# Nanobody variants against an anti-sigma factor antagonist

The nanobody covers a mostly helical surface of its target, an anti-sigma factor antagonist. Leucine, valine, methionine, isoleucine and phenylalanine side chains share this surface with polar and charged groups and exposed backbone. All structures here are computer models, and the effects on binding are predicted from them rather than measured.

Target sequence: MTIESKKDKDKLTLTVTGRIDSSTAPRFEKTLQESYDGITQLVFDFQKLEYISSAGLRVLLSAQKKMNQQGSMKIVNVGEAIMEIFVLTGFTSILNIG

Starting nanobody: QWQLVESGGGLVQAGGSLRLSCTASGFTFSDYDMGWYRQTAGNEREWVAFINIKRRSYYADSVKGRFTISRDNAKNTVYLQMNSLKPEDTAVYYCAAIKLLYEDYSLDLRYYWGQGTPVTVSS

Here is the predicted structure of the unmutated complex.
């Protein structure tokens, strides 16, 4: 799993490549926790995301809760396999998916 | 006792249209994401369309631009308008209700499924 970040003032875009699973989710969460300061717009680009587990979904839930306090969060470029996971888990009612 | 009842399936010519309905009882309909799956013989169920509790709709790539999902919370009913039907759309269509339950980062899902309504699209 790799995470590329682009910051423009208060907007942070994270492009995640590979898999967010039980082995990689802690690093995904740590990257997020280190990135919140000064950010009011958080964007995940999931174009290159191949898989997300329940551990990864819990990290996204925590990110949404944090961003509800300080701004907004959006997920973009979601492929069909990842979209099916979001639909099947009810996460479309919690997440802003573009 | 909860219930999901699908209706509106049938036989239709390619290029035609059908409107499926699914009426719910026995649970708080407005708390559930609603959607449609379909299944052909010998294959896994495939998601088709969902509409969440905020009325935002999501579609599988194979049906985008042709199918429209909507919900009427006053009637406890979800609809699937299927236009420009193709023989590949032939399947049994299932209504689903999904609610995400979470506390203390524990994820739990409540699912209800209908018994299905068959749709046949002839060439």
């Amino acid at each position: 799993m790799t995470i590329e970040s682009k910051k423009d003032k208060d907007k942070l875009t994270l492009t995640v490549t590979g898999r967010i699973d039980s082995s990689t989710a802690p690093r995904f969460e740590k990257t997020l926790q280190e990135s919140y300061d000064g950010i009011t717009q958080l964007v995940f680009d999931f174009q290159k995301l191949e898989y997300i587990s329940s551990a990864g979904l819990r990290v996204l839930l925590s990110a949404q809760k944090k961003m509800n306090q300080q701004g907004s969060m959006k997920i973009v470029n979601v492929g069909e396999a990842i979209m099916e996971i979001f639909v099947l888990t009810g996460f479309t009612s919690i997440l802003n998916i573009g | 006792q909860w219930q999901l009842v699908e209706s509106g399936g049938g036989l239709v010519q390619a290029g035609g249209s059908l409107r499926l309905s699914c009426t719910a009882s026995g649970f708080t309909f407005s708390d559930y994401d609603m959607g449609w799956y379909r299944q052909t013989a010998g294959n896994e169920r495939e998601w088709v369309a969902f509409i969440n509790i905020k009325r935002r709709s999501y579609y599988a790539d194979s049906v985008k631009g042709r199918f429209t999902i909507s919900r009427d919370n006053a009637k406890n009913t979800v609809y699937l308008q299927m236009n420009s039907l193709k023989p590949e759309d032939t399947a049994v269509y299932y209504c689903a209700a999904i609610k995400l339950l979470y506390e203390d980062y524990s994820l739990d899902l409540r699912y209800y499924w209908g018994q299905g309504t068959p749709v046949t699209v002839s060439s």

Numbering runs sequentially along each chain and follows no antibody scheme. Each variant is made from, and compared with, the best design so far, called the working design.

## Tyr105→Asp

Tyr105→Asp is a predicted gain for binding. In the binder's CDR3 loop, the tyrosine rests against target Ser62, whereas the aspartate only grazes target Arg58. A negative charge may suit a helix carrying Arg58 and Lys65, although no salt bridge appears at this position. The substitution enters the working design.

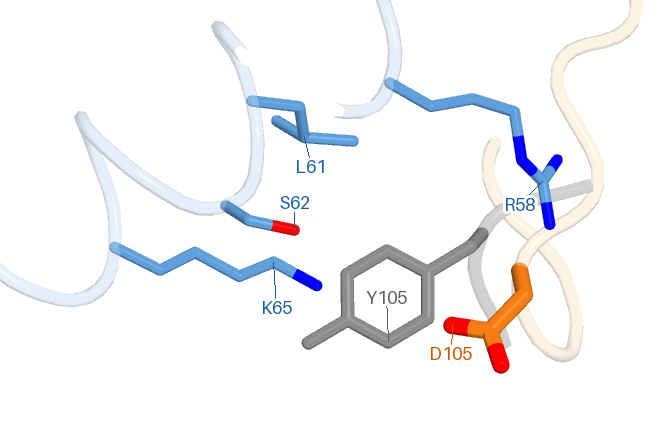
Tyr105→Asp, with the old side chain in gray, the new one in orange, and target Arg58, Leu61, Ser62 and Lys65 in blue. Dashes in these pictures mark polar contacts in a single prediction; the text follows the consensus of the predictions, so the two can differ.

## Asp33→Ser

If Asp33→Ser is introduced, the predicted verdict is severe impairment. This CDR1 aspartate hydrogen-bonds to target Ser93, and with serine the binder cannot be placed reliably. Serine can also form hydrogen bonds, but it may lack the reach or charge needed here.

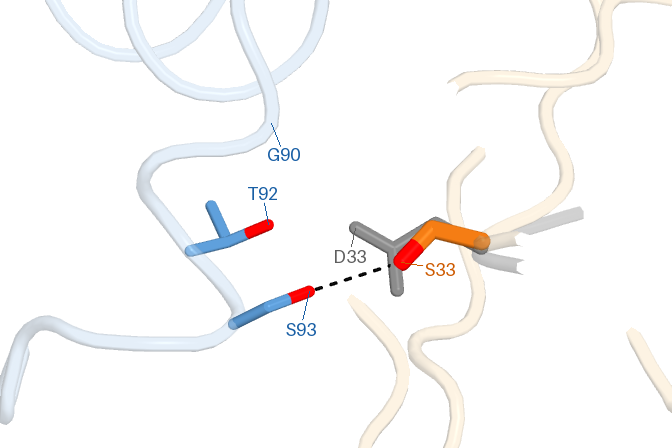
Asp33→Ser beside target Gly90, Thr92 and Ser93.

## Leu107→Arg

Against the working design, Leu107→Arg is predicted to make a much poorer binder. The CDR3 leucine lies against target Phe91, while the arginine variant has no dependable binding geometry. A positive charge probably fits badly against that aromatic ring, particularly with target Arg58 nearby.

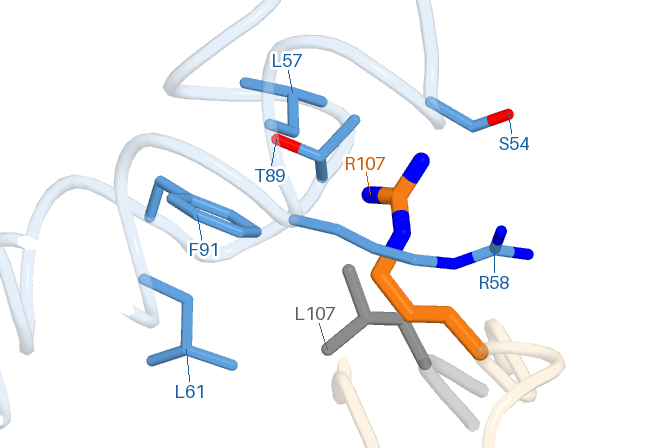
Leu107→Arg among target residues including Arg58, Leu61 and Phe91.

## Tyr58→Ser/Ile98→Thr

Tyr58→Ser/Ile98→Thr is a large loss for predicted binding. Tyr58 in CDR2 contacts target Met83 and Thr92, and Ile98 in CDR3 brushes target Val87 and Leu88. The variant's placement is uncertain. Both substitutions remove nonpolar surface, which could explain the loss, but their effects cannot be separated.

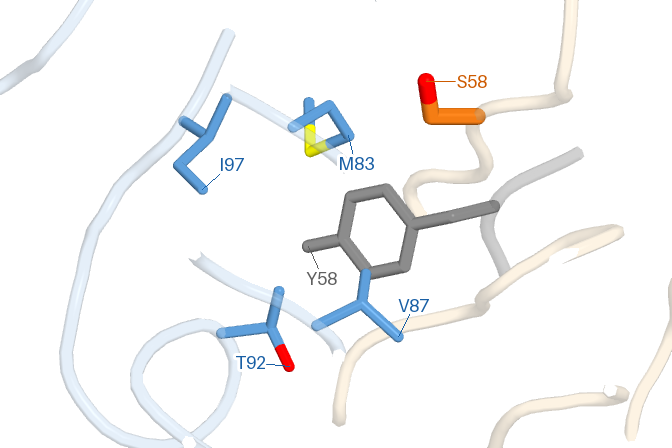
Tyr58→Ser with target Met83, Val87, Thr92 and Ile97.

## Phe50→Gly

With Phe50→Gly, binding is expected to stay about the same. The CDR2 ring sits against target Val87, which glycine hardly reaches. Elsewhere, binder Leu107 picks up contact with target Arg58. That may compensate, or the ring may simply contribute little. The working design keeps Phe50.

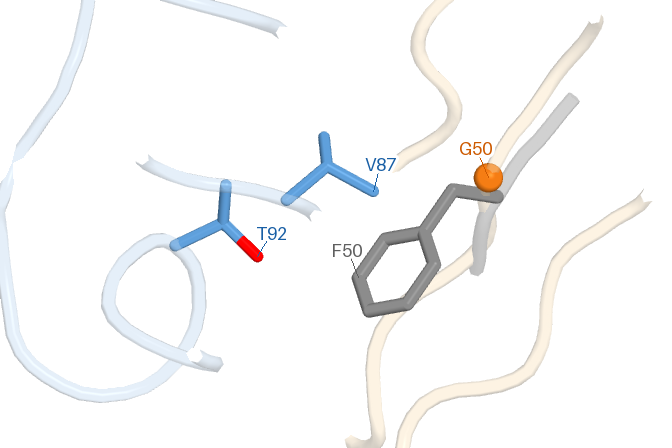
Phe50→Gly near target Val87 and Thr92.

## Leu100→Tyr

Leu100→Tyr is predicted to leave the nanobody a far poorer binder than the working design. This CDR3 leucine nestles against target Gly90, Phe91 and Ile94, and the tyrosine variant yields no trustworthy complex. The site seems to suit a compact aliphatic group better than a long, rigid ring with a polar tip.

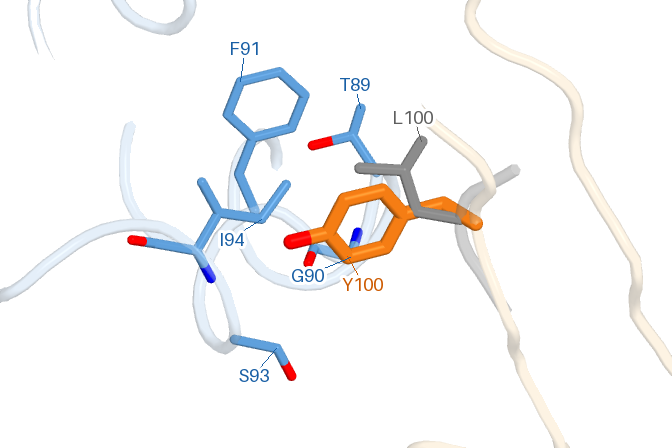
Leu100→Tyr laid onto the earlier design's pose, with target Gly90, Phe91 and Ile94.

## Arg56→Ser

Arg56→Ser is a loss for computed binding. The CDR2 arginine only skims target Asn96 and Ile97, and serine makes no consistent contact. The longer side chain may be useful at this edge, but such faint contacts do not fully explain the result.

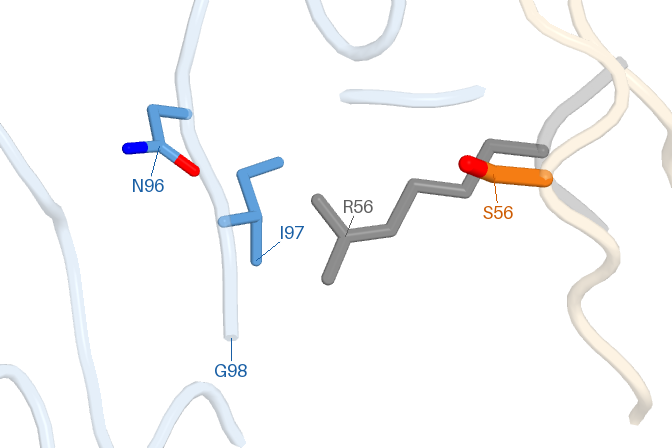
Arg56→Ser alongside target Asn96, Ile97 and Gly98.

## Asp33→Ile

If Asp33→Ile is introduced, the prediction is impaired binding. The CDR1 residue trades its hydrogen bond to target Ser93 for packing against target Leu88, and the binder shifts. Framework Tyr37 leaves Leu88 to contact and hydrogen-bond with target Glu84. Binder Trp47 loses target Val87, binder Asn52 loses its bond to the backbone of target Thr92, and binder Glu46 approaches the like-charged target Glu80. The new contacts apparently fail to repay these costs.

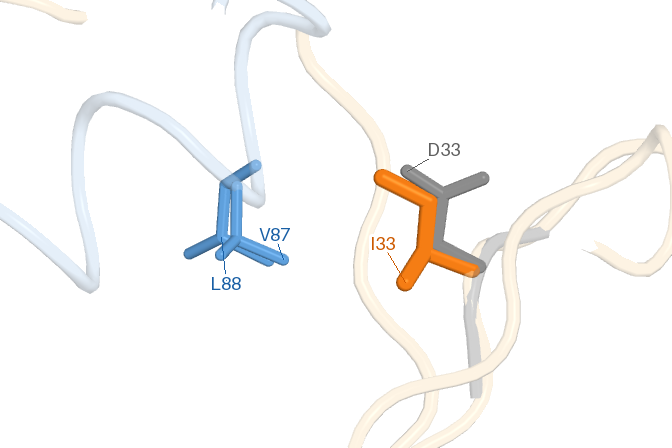
Asp33→Ile with target Val87 and Leu88, the old binder laid onto the new pose.

## Tyr111→Ile

Relative to the working design, Tyr111→Ile is predicted to give a much weaker binder. The CDR3 tyrosine hydrogen-bonds to the backbone of target Leu88, which an isoleucine side chain cannot do. No convincing bound arrangement emerges, plausibly because both the bond and the ring supporting it are gone.

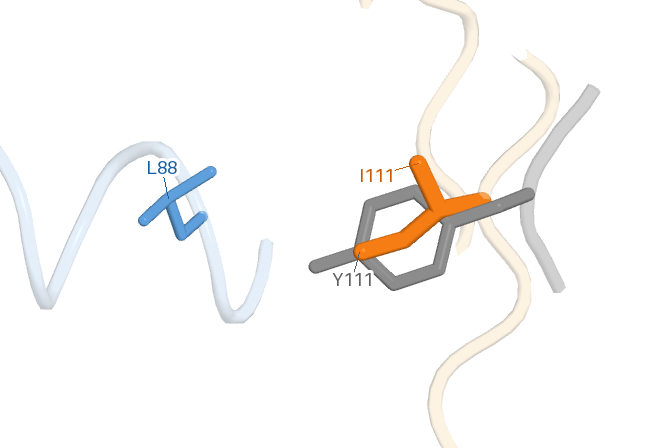
Tyr111→Ile next to target Leu88.

## Asn52→Tyr

Asn52→Tyr is a heavy loss for modelled binding. Asn52 in CDR2 hydrogen-bonds to the backbone of target Thr92, and with tyrosine the binder's position becomes unclear. A short amide can bond at close range, where a large ring would probably crowd the target.

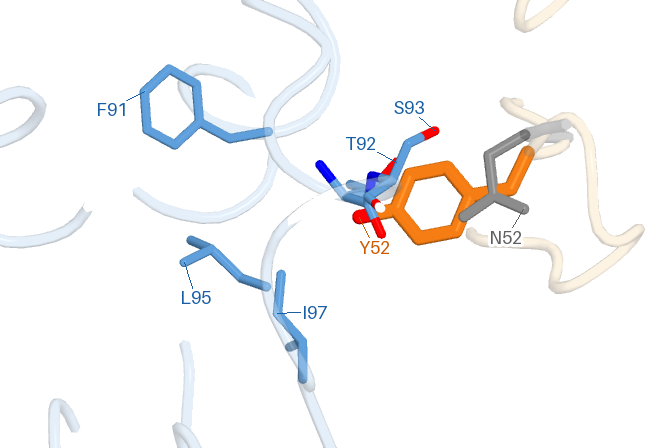
Asn52→Tyr superposed on the earlier design's pose, near target Thr92, Ser93 and Leu95.

## Leu100→Tyr/Ser106→Asp

If Leu100→Tyr/Ser106→Asp is introduced into CDR3, the expected result is severe impairment. Leu100 contacts target Gly90, Phe91 and Ile94, while Ser106 has no regular partner. The variant cannot be positioned with confidence. Leu100→Tyr alone already produces a large predicted loss, so the pair shows only that Ser106→Asp does not rescue it.

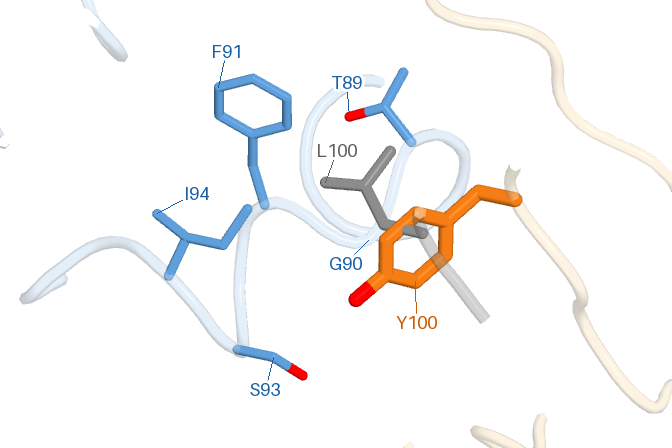
Leu100→Tyr with target Thr89, Gly90, Phe91, Ser93 and Ile94.

## Asp33→Gln

Against the working design, Asp33→Gln is predicted to leave a far poorer binder. The complex with its CDR1 hydrogen bond to target Ser93 gives way to an unreliable model. Serine, isoleucine and glutamine all fall short, suggesting that aspartate's combination of length and charge matters. Polarity alone seems insufficient, since nonpolar isoleucine does the least harm.

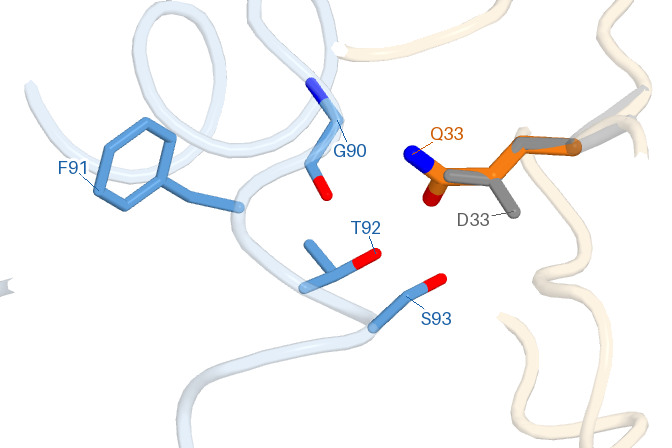
Asp33→Gln laid onto the earlier design's pose, beside target Gly90, Phe91, Thr92 and Ser93.

## Glu103→Asp

Glu103→Asp is a gain for predicted binding. Neither side chain at this CDR3 position keeps contact with the target, but binder Leu107 gains packing against target Arg58. The shorter acid may adjust the loop's shape. However, the same contact appears with the neutral Phe50→Gly, so it is an incomplete explanation. Asp103 joins Asp105 in the working design.

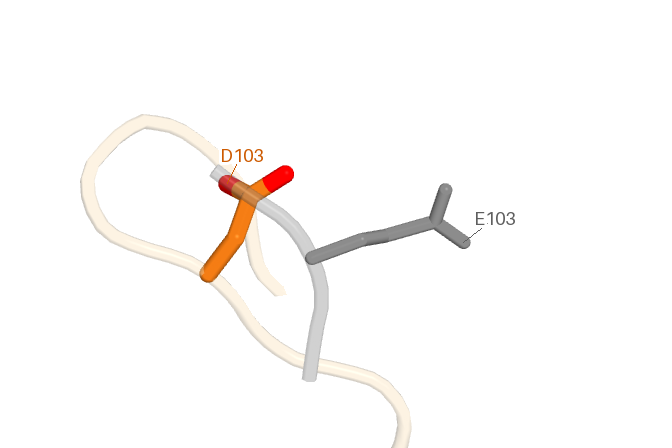
Glu103→Asp, with no target residue close enough to be drawn.

## Arg55→Gly/Ile98→Glu

With Arg55→Gly/Ile98→Glu, the computed verdict is a large impairment. Arg55 in CDR2 has no lasting target contact, whereas Ile98 in CDR3 now rests on target Leu88. The variant finds no reliable placement. A carboxylate beside that leucine could be costly, and glycine could loosen CDR2, but neither substitution is tested alone.

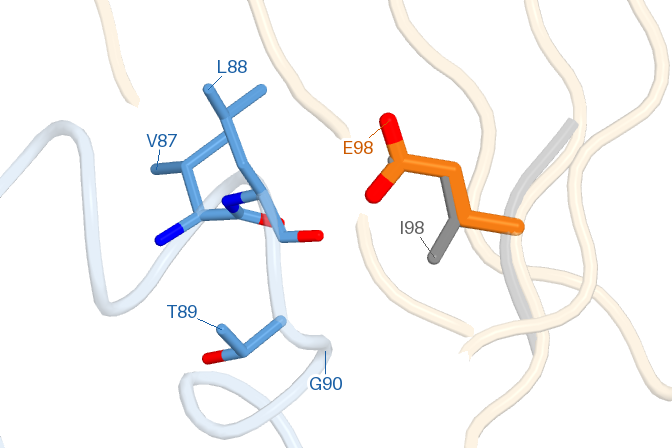
Ile98→Glu superposed on the earlier design's pose, with target Val87, Leu88, Thr89 and Gly90.

## Tyr102→Ile/Leu107→Asn

Tyr102→Ile/Leu107→Asn is predicted to make a much poorer binder than the working design. In CDR3, Tyr102 covers target Leu61 and Ile94, and Leu107 meets target Arg58 and Phe91. The new complex is too uncertain to assign contacts. Losing the ring, replacing leucine with a polar amide, or both may undermine this largely nonpolar packing.

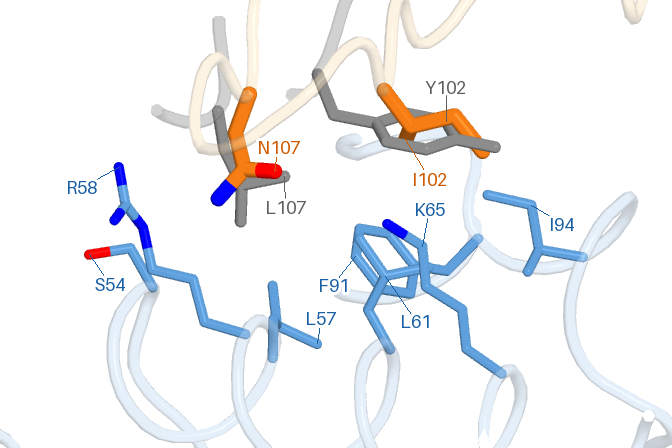
Tyr102→Ile/Leu107→Asn among target residues including Arg58, Leu61, Phe91 and Ile94.

## Ile53→His/Leu107→Phe

Ile53→His/Leu107→Phe is a predicted gain for binding. In CDR2, isoleucine leans on target Ser93, while histidine hydrogen-bonds to it. In CDR3, phenylalanine keeps the leucine's contacts with target Arg58 and Phe91 and extends to Ser54 and Leu57. A polar partner for the serine and a broader nonpolar face against the helix are both plausible benefits, though neither can be credited separately. Both substitutions are kept.

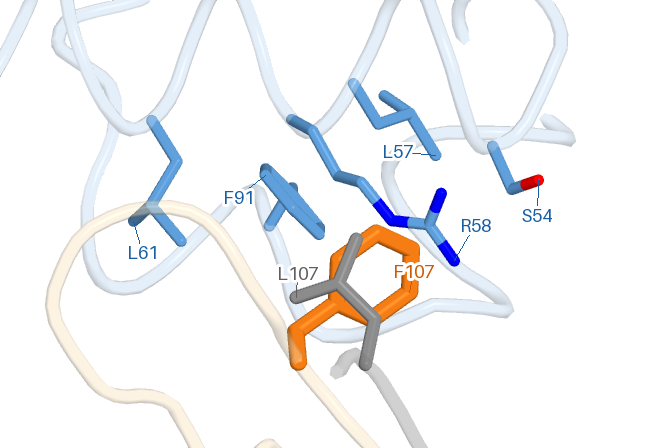
Leu107→Phe with target Ser54, Leu57, Arg58, Leu61 and Phe91.

## Ile53→His/Glu103→Asp/Tyr105→Asp/Leu107→Phe together

The best design overall carries these four substitutions. It is predicted to bind far better than the starting nanobody, and its interface is modelled with moderate confidence.

Final nanobody: QWQLVESGGGLVQAGGSLRLSCTASGFTFSDYDMGWYRQTAGNEREWVAFINHKRRSYYADSVKGRFTISRDNAKNTVYLQMNSLKPEDTAVYYCAAIKLLYDDDSFDLRYYWGQGTPVTVSS

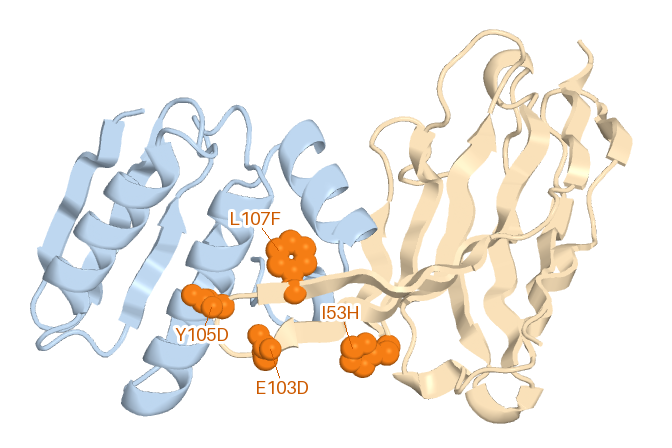
The whole final complex, with the target in pale blue, the binder in pale orange and side chains that differ from the start as orange spheres.

## What this target wants from a binder

The predictions favor nonpolar CDR3 side chains over target Leu61, Phe91 and Ile94. Binder position 100 prefers leucine to tyrosine, and position 107 suits leucine or, alongside His53, phenylalanine. Binder Tyr102 adds to this patch, while Trp47, Tyr58 and Ile98 cover target Met83, Val87 and Leu88, although none of these four is tested alone. The ring of binder Phe50 appears dispensable.

The favored polar contacts seem to depend on precise side-chain geometry: binder Asp33 with target Ser93, and binder Asn52 with the backbone of target Thr92. Tyrosine is also strongly preferred to isoleucine at binder position 111, though its earlier backbone bond is not among the final model's contacts.

Near the target's Arg58 and Lys65, the predictions favor an acidic CDR3. Binder Asp104 forms a salt bridge with Lys65 in the final model, and aspartate is preferred at 103 and 105 despite little direct contact.

The models argue against arginine at binder position 107, bulky rings at 52 or 100, replacing Asp33, and shortening Arg56 to serine. Paired substitutions suggest, less firmly, avoiding small polar or acidic side chains at 58, 98 and 107.